Client: The target is a bacterial N-acetyltransferase, with this sequence: MPNLTIRPANLADAAVIAEYNRRLAWESEHVRLDEAVLLAGVTAGLEDPHKGFYTVAERGGEVVGQTLVTFEWSDWRNGWFWWIQSVYVREDARRGGVFRALYQHVQERATADPTVIGLRLYVEADNARAKQTYRSLGMTDTSYGLLEIYPLPGRAKHLGGLD

The starting design is a 75-residue minibinder: GEEELREVFDMLLAKVDLQESEDEDDLVEAMQEVARERGMGWISEDVLRQVLDEEDDEDLSDEQMFKRFFARVQQ

Structure prediction before any mutation:
């Protein structure tokens, strides 16, 4: 098997990152994303390091997995939480350590940066498999729930097919 | 009971998700370790291999796989 490489994403990866997020939304939530909005969002994320950063897993000249990290400032802790978003590994690459390699890469970068105080992610309340996966990597449940107003009154709903 | 078996089942799938080896024997061995740590070392290797085969099948949900796992364990 070709060696696995974990690397920062760049603009040339925009199309494959968008495609994997489209698959993720369908496979995990049965949601069809608006492709034009998604590609624009991925491109904006790739172009602006203040929004976050994408990481890709590459094997045999192909991107086989990706993830996004976004940032939350915590004034109480004088530091950043990194949010792990949109982890996706292509189906034919799911056995062989790709997911673990992406996660470890993010964790290593976070640990190396003293301004980063923790890692967070969302997991659906009834997704026991995902919860067990992240717990085995050292994550723990929090006491917080998530509340939202979305979309704000008068704003377009950008997640196509999510009705 | 069923609730305890469901928790172990979810842990078995999580272990498969994180295993670096693609070798079926290595995956089964990792699953056996999880089962043993939870006091369920009595779950047969054949049952674990069936979970692994079904996990590879895109048409089965985790809930459907658990129902099959539970039925096999009760035999």
């Amino acid at each position: 098997m070709p060696n696995l490489t974990i690397r920062p994403a760049n603009l040339a990866d925009a199309a494959v990152i968008a495609e994997y997020n489209r698959r993720l939304a369908w496979e995990s939530e049965h949601v069809r994303l608006d492709e034009a909005v998604l590609l624009a969002g991925v491109t904006a994320g790739l172009e602006d390091p203040h929004k976050g950063f994408y990481t890709v897993a590459e094997r045999g000249g192909e991107v086989v997995g990706q993830t996004l990290v976004t940032f939350e400032w915590s004034d109480w802790r004088n530091g950043w939480f990194w949010w792990i978003q949109s982890v996706y590994v292509r189906e034919d690459a799911r056995r062989g350590g790709v997911f673990r390699a992406l996660y470890q890469h993010v964790q290593e970068r976070a640990t190396a940066d003293p301004t980063v105080i923790g890692l967070r992610l969302y997991v659906e309340a009834d997704n026991a498999r995902a919860k067990q996966t992240y717990r085995s990597l050292g994550m723990t449940d929090t006491s917080y729930g998530l509340l939202e107003i979305y979309p704000l009154p008068g704003r377009a709903k950008h997640l196509g097919g999510l009705d | 009971g069923e609730e305890e078996l469901r928790e172990v089942f979810d842990m078995l799938l999580a272990k498969v998700d994180l295993q670096e080896s693609e070798d079926e024997d290595d995956l089964v061995e990792a699953m056996q370790e999880v089962a043993r740590e939870r006091g369920m070392g009595w779950i047969s290797e054949d049952v674990l291999r069936q979970v692994l085969d079904e996990e590879d099948d895109e048409d089965l949900s985790d809930e459907q796989m658990f129902k099959r796992f539970f039925a096999r364990v009760q035999q």

How does it sit on the target?

Consultant: The predictions find no reliable placement for it. Every structure and binding effect we discuss is computed rather than measured.

Client: The first trial mutates the binder's first helix. Briefly, what does D10->F do for binding?

Consultant: It improves predicted binding, and the variant becomes the current lead. The design now has a defined position, with F10 against target helix residues A128, R129 and Q132. An aromatic ring can cover alanine and the carbon stretches of the longer side chains, probably providing an anchor that aspartate cannot.

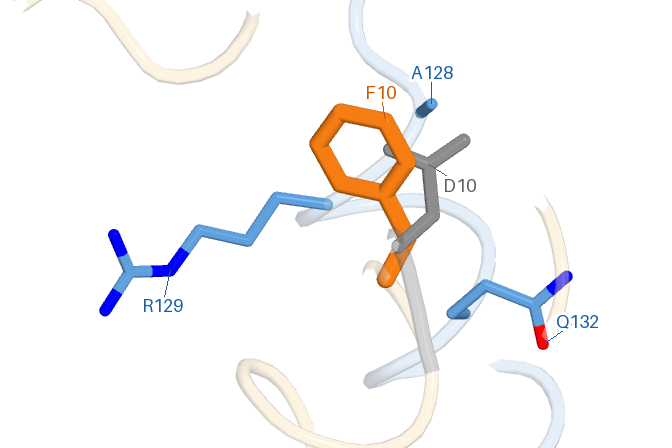
D10->F beside target A128, R129 and Q132, with the old side chain gray, the new one orange and target residues blue. In every panel, a dashed line is a polar contact in that particular model; the text counts only contacts that most of the models share.

Client: Does adding D17->T disrupt association with the target?

Consultant: No, predicted association is promoted, so the current lead takes this mutation too. D17 forms a salt bridge with target R129. Threonine hydrogen-bonds to that arginine instead and also touches target F99 and T133, so its partly nonpolar character may suit this spot. Binder E20 gains a salt bridge with target R100, although binder E22 and L27 leave target R95.

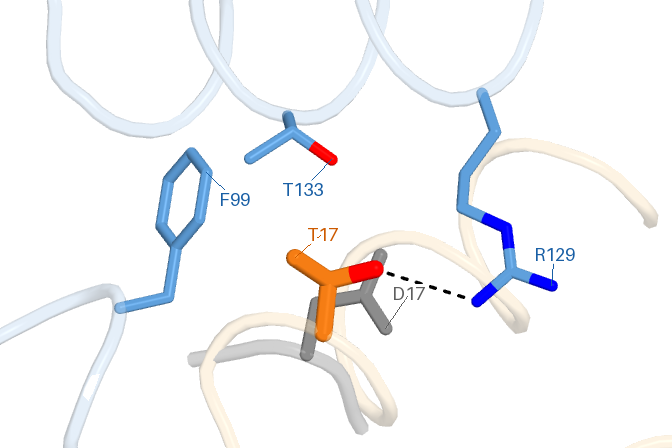
D17->T with target F99, R129 and T133.

Client: Would an E55->Y variant be a stronger or a weaker candidate for binding?

Consultant: Weaker, the predictions suggest. E55, in the binder's third helix, makes salt bridges with target R95 and R129. Tyrosine still leans against R129 but has no negative charge to pair with either, which likely explains the decline. Binder T17 also loses its hydrogen bond to R129.

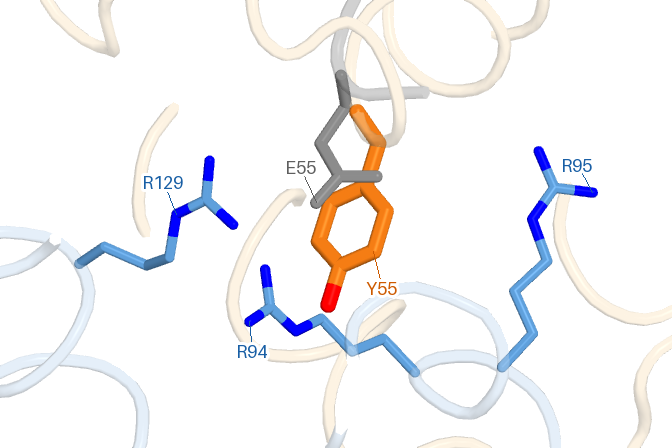
E55->Y with target R94, R95 and R129.

Client: How about T17->Q/D62->W and binding?

Consultant: The pair is predicted to impair it. Q17 stays against target F99 but hydrogen-bonds to T133 in place of R129. In the binder's fourth helix, W62 replaces a salt bridge to R129 with simple contact. That arginine loses polar partners at both positions, and this trial cannot separate the effects.

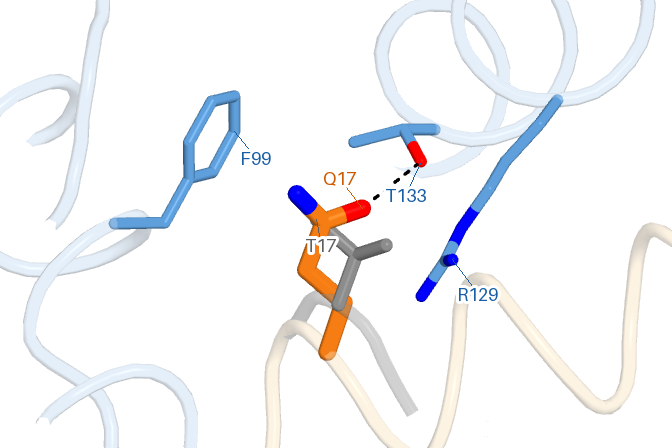
T17->Q with target F99, R129 and T133.

Client: Does T17->Q alone disrupt association?

Consultant: No, computed association is essentially unaffected, and the current lead keeps T17. Glutamine again holds target F99 and moves the hydrogen bond from R129 to T133. Since that exchange is tolerated, D62->W and its lost salt bridge are the likelier cause of the previous decline.

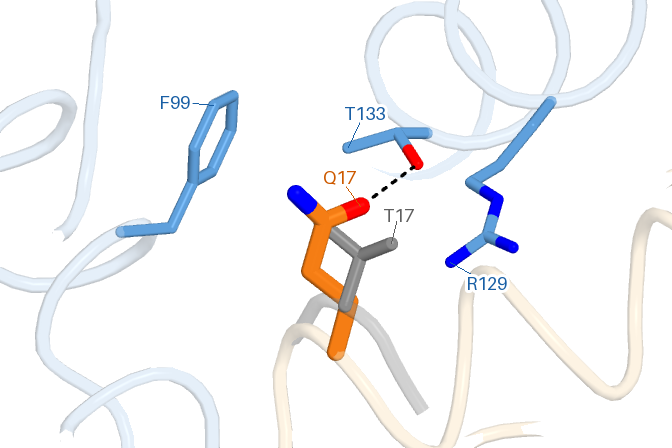
T17->Q near target F99, R129 and T133.

Client: Would E55->Q/D56->Y make a stronger or a weaker candidate?

Consultant: Much weaker, by the predictions. Q55 has roughly glutamate's shape without its charge, and it gives up the salt bridges to target R95 and R129, only grazing the latter. Y56 reaches target R94 and hydrogen-bonds to its backbone, whereas D56 hardly meets R95. The result fits a need for charge at binder position 55, though the tyrosine may share responsibility.

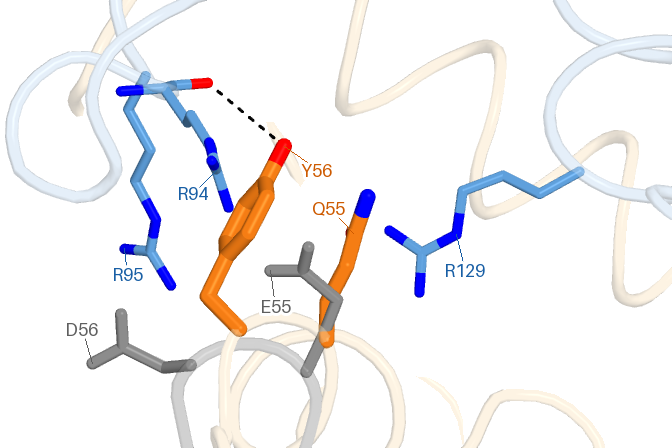
E55->Q/D56->Y with target R94, R95 and R129.

Client: In brief, what does L18->Y/E22->F do for binding?

Consultant: It severely impairs predicted binding. Binder L18 nestles among target F99, R100, T133 and L137. Tyrosine gains a hydrogen bond to target Q104, but loses T133 and the backbone hydrogen bond to R100. F22, in the binder's loop, extends its contact from target M1 to R95 and G96, while binder Q19 loses its backbone bond with G97. The added bulk may unseat the loop, but either mutation could be responsible.

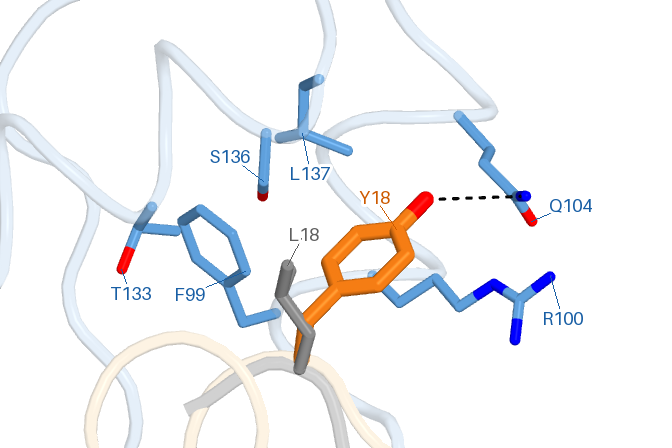
L18->Y with target F99, R100, Q104, T133 and L137.

Client: Does L13->W/Q19->E disrupt association?

Consultant: Yes, association is disrupted in the predictions. W13 rests against target R129, as leucine does. E19 loses glutamine's contact with target R95 and its backbone hydrogen bond with G97, and binder T17 lets go of R129 and T133. An acid evidently isn't guaranteed a salt bridge by having an arginine nearby, though the tryptophan's share in the outcome is unknown.

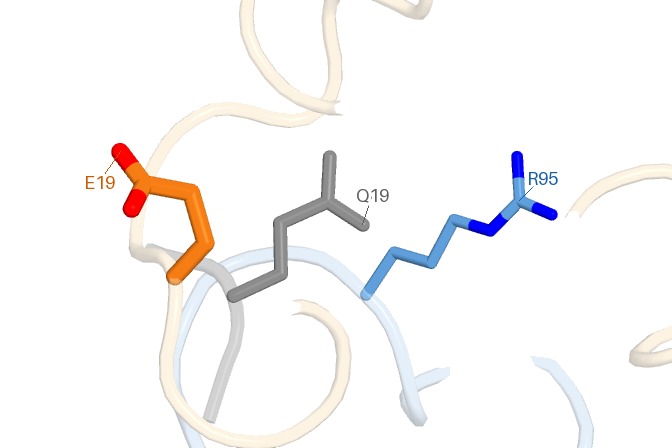
Q19->E with target R95.

Client: Is F10->R/L27->A a stronger or a weaker candidate?

Consultant: Far weaker in the modelling, with no dependable placement left. Arginine removes the ring lying across target A128, R129 and Q132 and brings positive charge to a spot beside R129. L27, in the binder's second helix, has no consistent target contact in the current lead. I suspect the lost ring, given the first trial, but shortening L27 could also disturb the binder's fold.

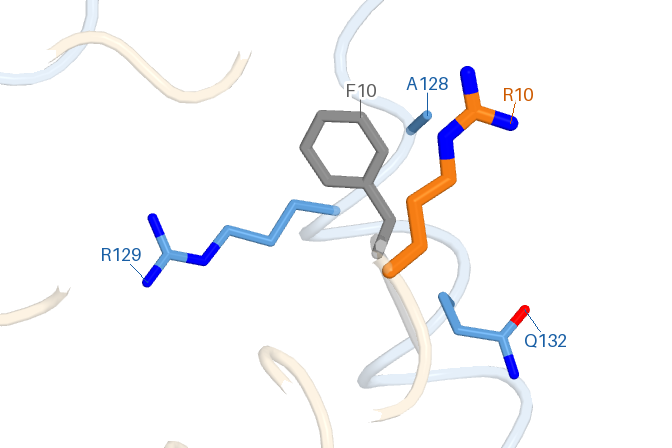
F10->R with target A128, R129 and Q132.

Client: Briefly, how does L52->A affect binding?

Consultant: Predicted binding improves, and this mutation joins D10->F/D17->T in the current lead. Position 52, in the binder's third helix, hydrogen-bonds to target R95 through its backbone both before and after, so the contacts don't explain the gain. Perhaps a small side chain lets the helix settle more comfortably.

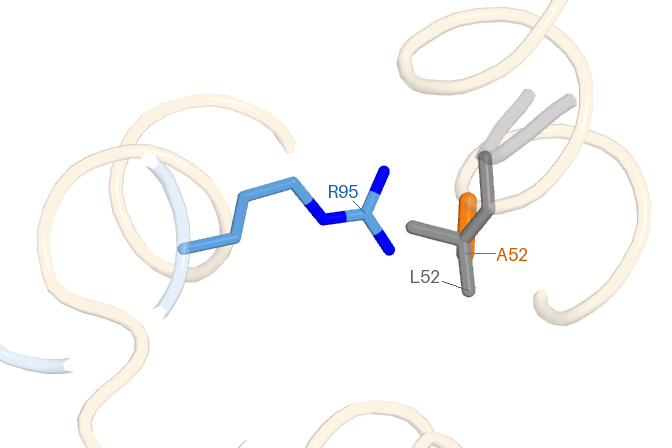
L52->A with target R95.

Client: Does A14->G disrupt association?

Consultant: No, the predicted effect is negligible, and alanine stays. In the binder's first helix, A14 sits against target Q132 and T133, while glycine only brushes R129 and T133. The methyl group's contact appears dispensable.

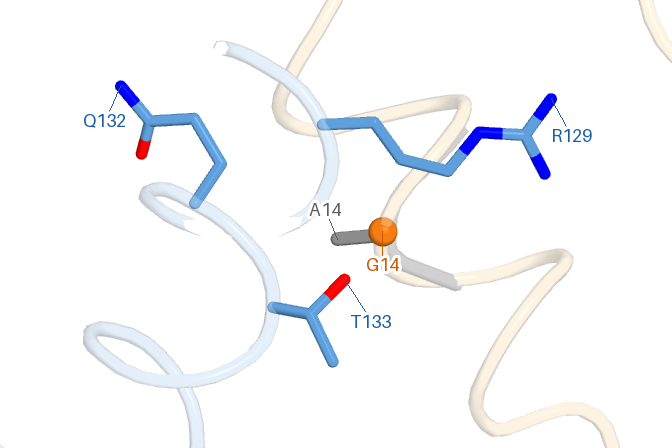
A14->G with target R129, Q132 and T133.

Client: Would A52->I give a stronger or a weaker candidate?

Consultant: A weaker one is expected. Isoleucine loses the backbone hydrogen bond to target R95, and binder E55 loses its salt bridge to the same residue. A side chain that branches so near the backbone may push this helix out of position.

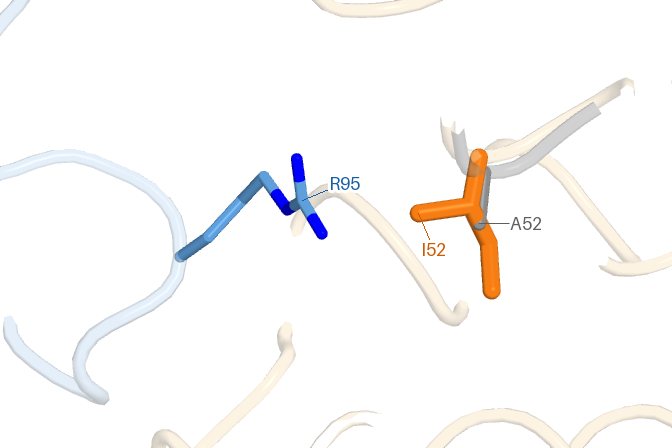
A52->I with target R95.

Client: And the effect of L18->M/E24->H on binding?

Consultant: Predicted binding suffers badly. M18 touches the same target residues as leucine: F99, R100, T133 and L137. H24, in the binder's second helix, hydrogen-bonds to target R95, which E24 scarcely reaches, while binder T17 loses its bond to R129. These contacts hardly explain so large a drop. Methionine's flexibility or the loss of negative charge could contribute.

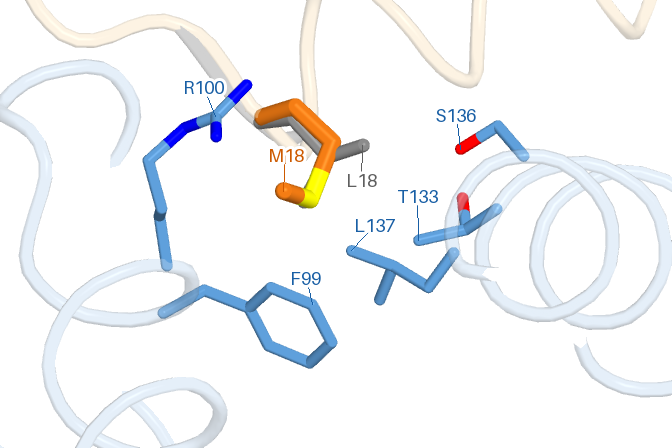
L18->M with target F99, R100, T133 and L137.

Client: Does A14->V/D62->S disrupt association?

Consultant: Yes, severely: the predictions no longer settle on a bound position. Valine adds bulk where alanine meets target Q132 and T133, and serine removes the charge that pairs with R129. Crowding and the missing salt bridge are both plausible causes, and neither is isolated here.

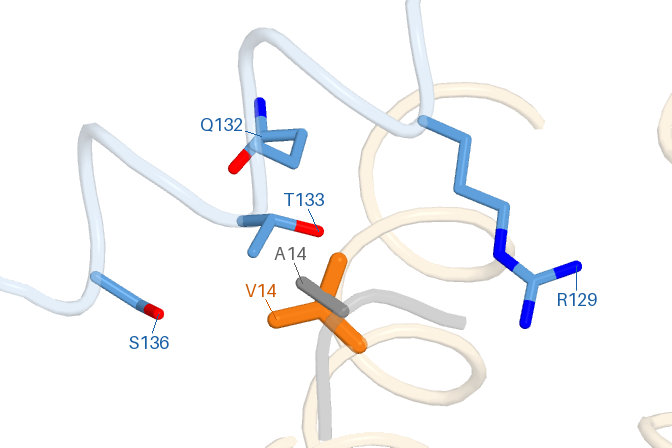
A14->V with target R129, Q132, T133 and S136.

Client: Would T17->H/A52->Y be stronger or weaker as a candidate?

Consultant: Much weaker, according to the modelling, which cannot place it with any certainty. Rings replace both the threonine beside target F99, R129 and T133 and the alanine whose backbone holds R95. Bulk at binder position 52 is already suspect, but histidine may fit poorly too.

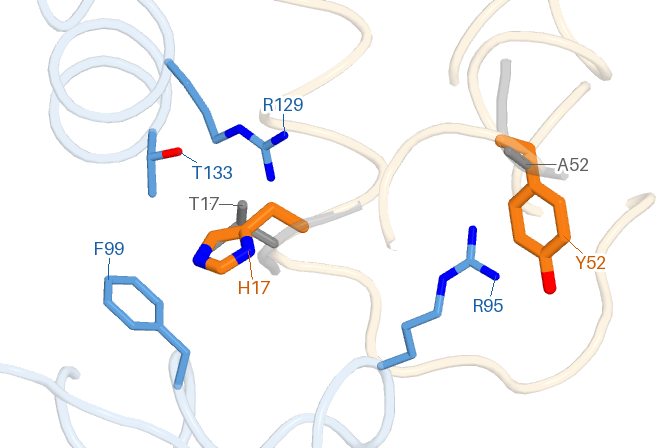
T17->H/A52->Y with target R95, F99, R129 and T133.

Client: In short, what does A52->Q do for binding?

Consultant: It impairs predicted binding. The backbone hydrogen bond to target R95 survives, and binder E22 loses touch with target M1, which explains little. With leucine, isoleucine and glutamine all faring worse than alanine, size seems to matter more here than polarity.

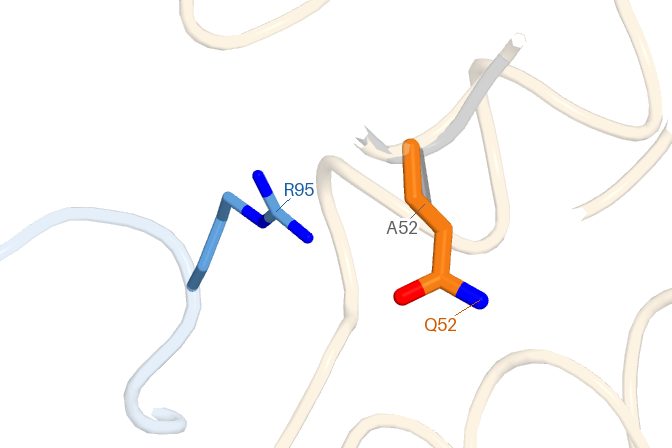
A52->Q with target R95.

Client: Does Q19->A/D56->A disrupt association?

Consultant: No, association is predicted to strengthen, making this the current lead. In the preceding lead, Q19 hydrogen-bonds to target R95 and D56 forms a salt bridge with it. Both interactions go, as does binder T17's bond to R129. However, A19 still touches R95 and keeps its backbone bonds with target G96 and G97. Binder S21 and E22 gain backbone-to-backbone hydrogen bonds with R95, and L27 moves against it. Trimming the side chains may let the two loops meet more closely, though neither mutation can be credited alone.

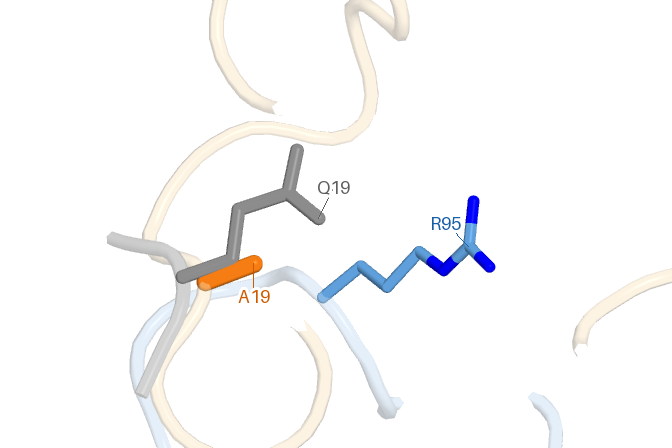
Q19->A with target R95.

Client: Which design is best overall?

Consultant: That one, carrying D10->F/D17->T/Q19->A/L52->A/D56->A. It is predicted to bind far better than the starting design, with a confidently modelled interface. Its sequence is: GEEELREVFFMLLAKVTLAESEDEDDLVEAMQEVARERGMGWISEDVLRQVADEEADEDLSDEQMFKRFFARVQQ

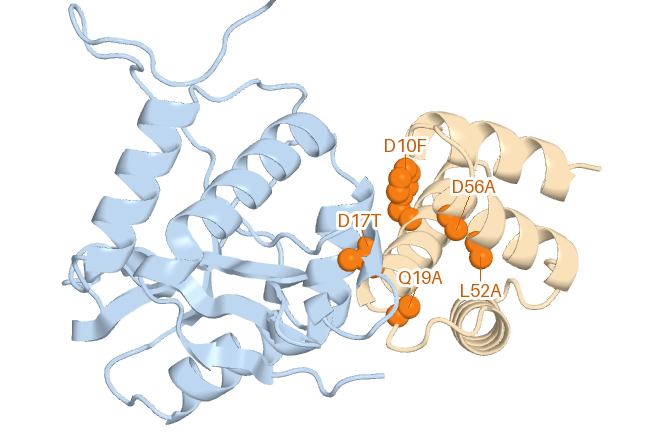
The whole final complex, with the target pale blue, the binder pale orange and side chains that differ from the start shown as orange spheres.

Client: So what does this target want from a binder?

Consultant: The predictions favor a first helix with a largely nonpolar face. It carries an aromatic ring at position 10 against target A128, R129 and Q132, a small residue at 14, an uncharged threonine or glutamine at 17 beside F99, and leucine at 18 among F99, R100, T133 and L137.

They also favor a binder loop, at positions 19 to 22, that pairs its backbone with target R95, G96 and G97, with alanine at 19 and 56 accepted together. Acidic binder residues meet the target's arginines: E55 with R95 and R129, D62 with R129, and E20 with R100. Binder position 52 does best as alanine, holding R95 through its backbone.

The clearest things to avoid are larger side chains at 52 and tyrosine in place of the acid at 55. Losing the ring at 10 or the acid at 62, enlarging 14 and replacing L18 also look unfavorable, though that evidence comes mostly from paired mutations.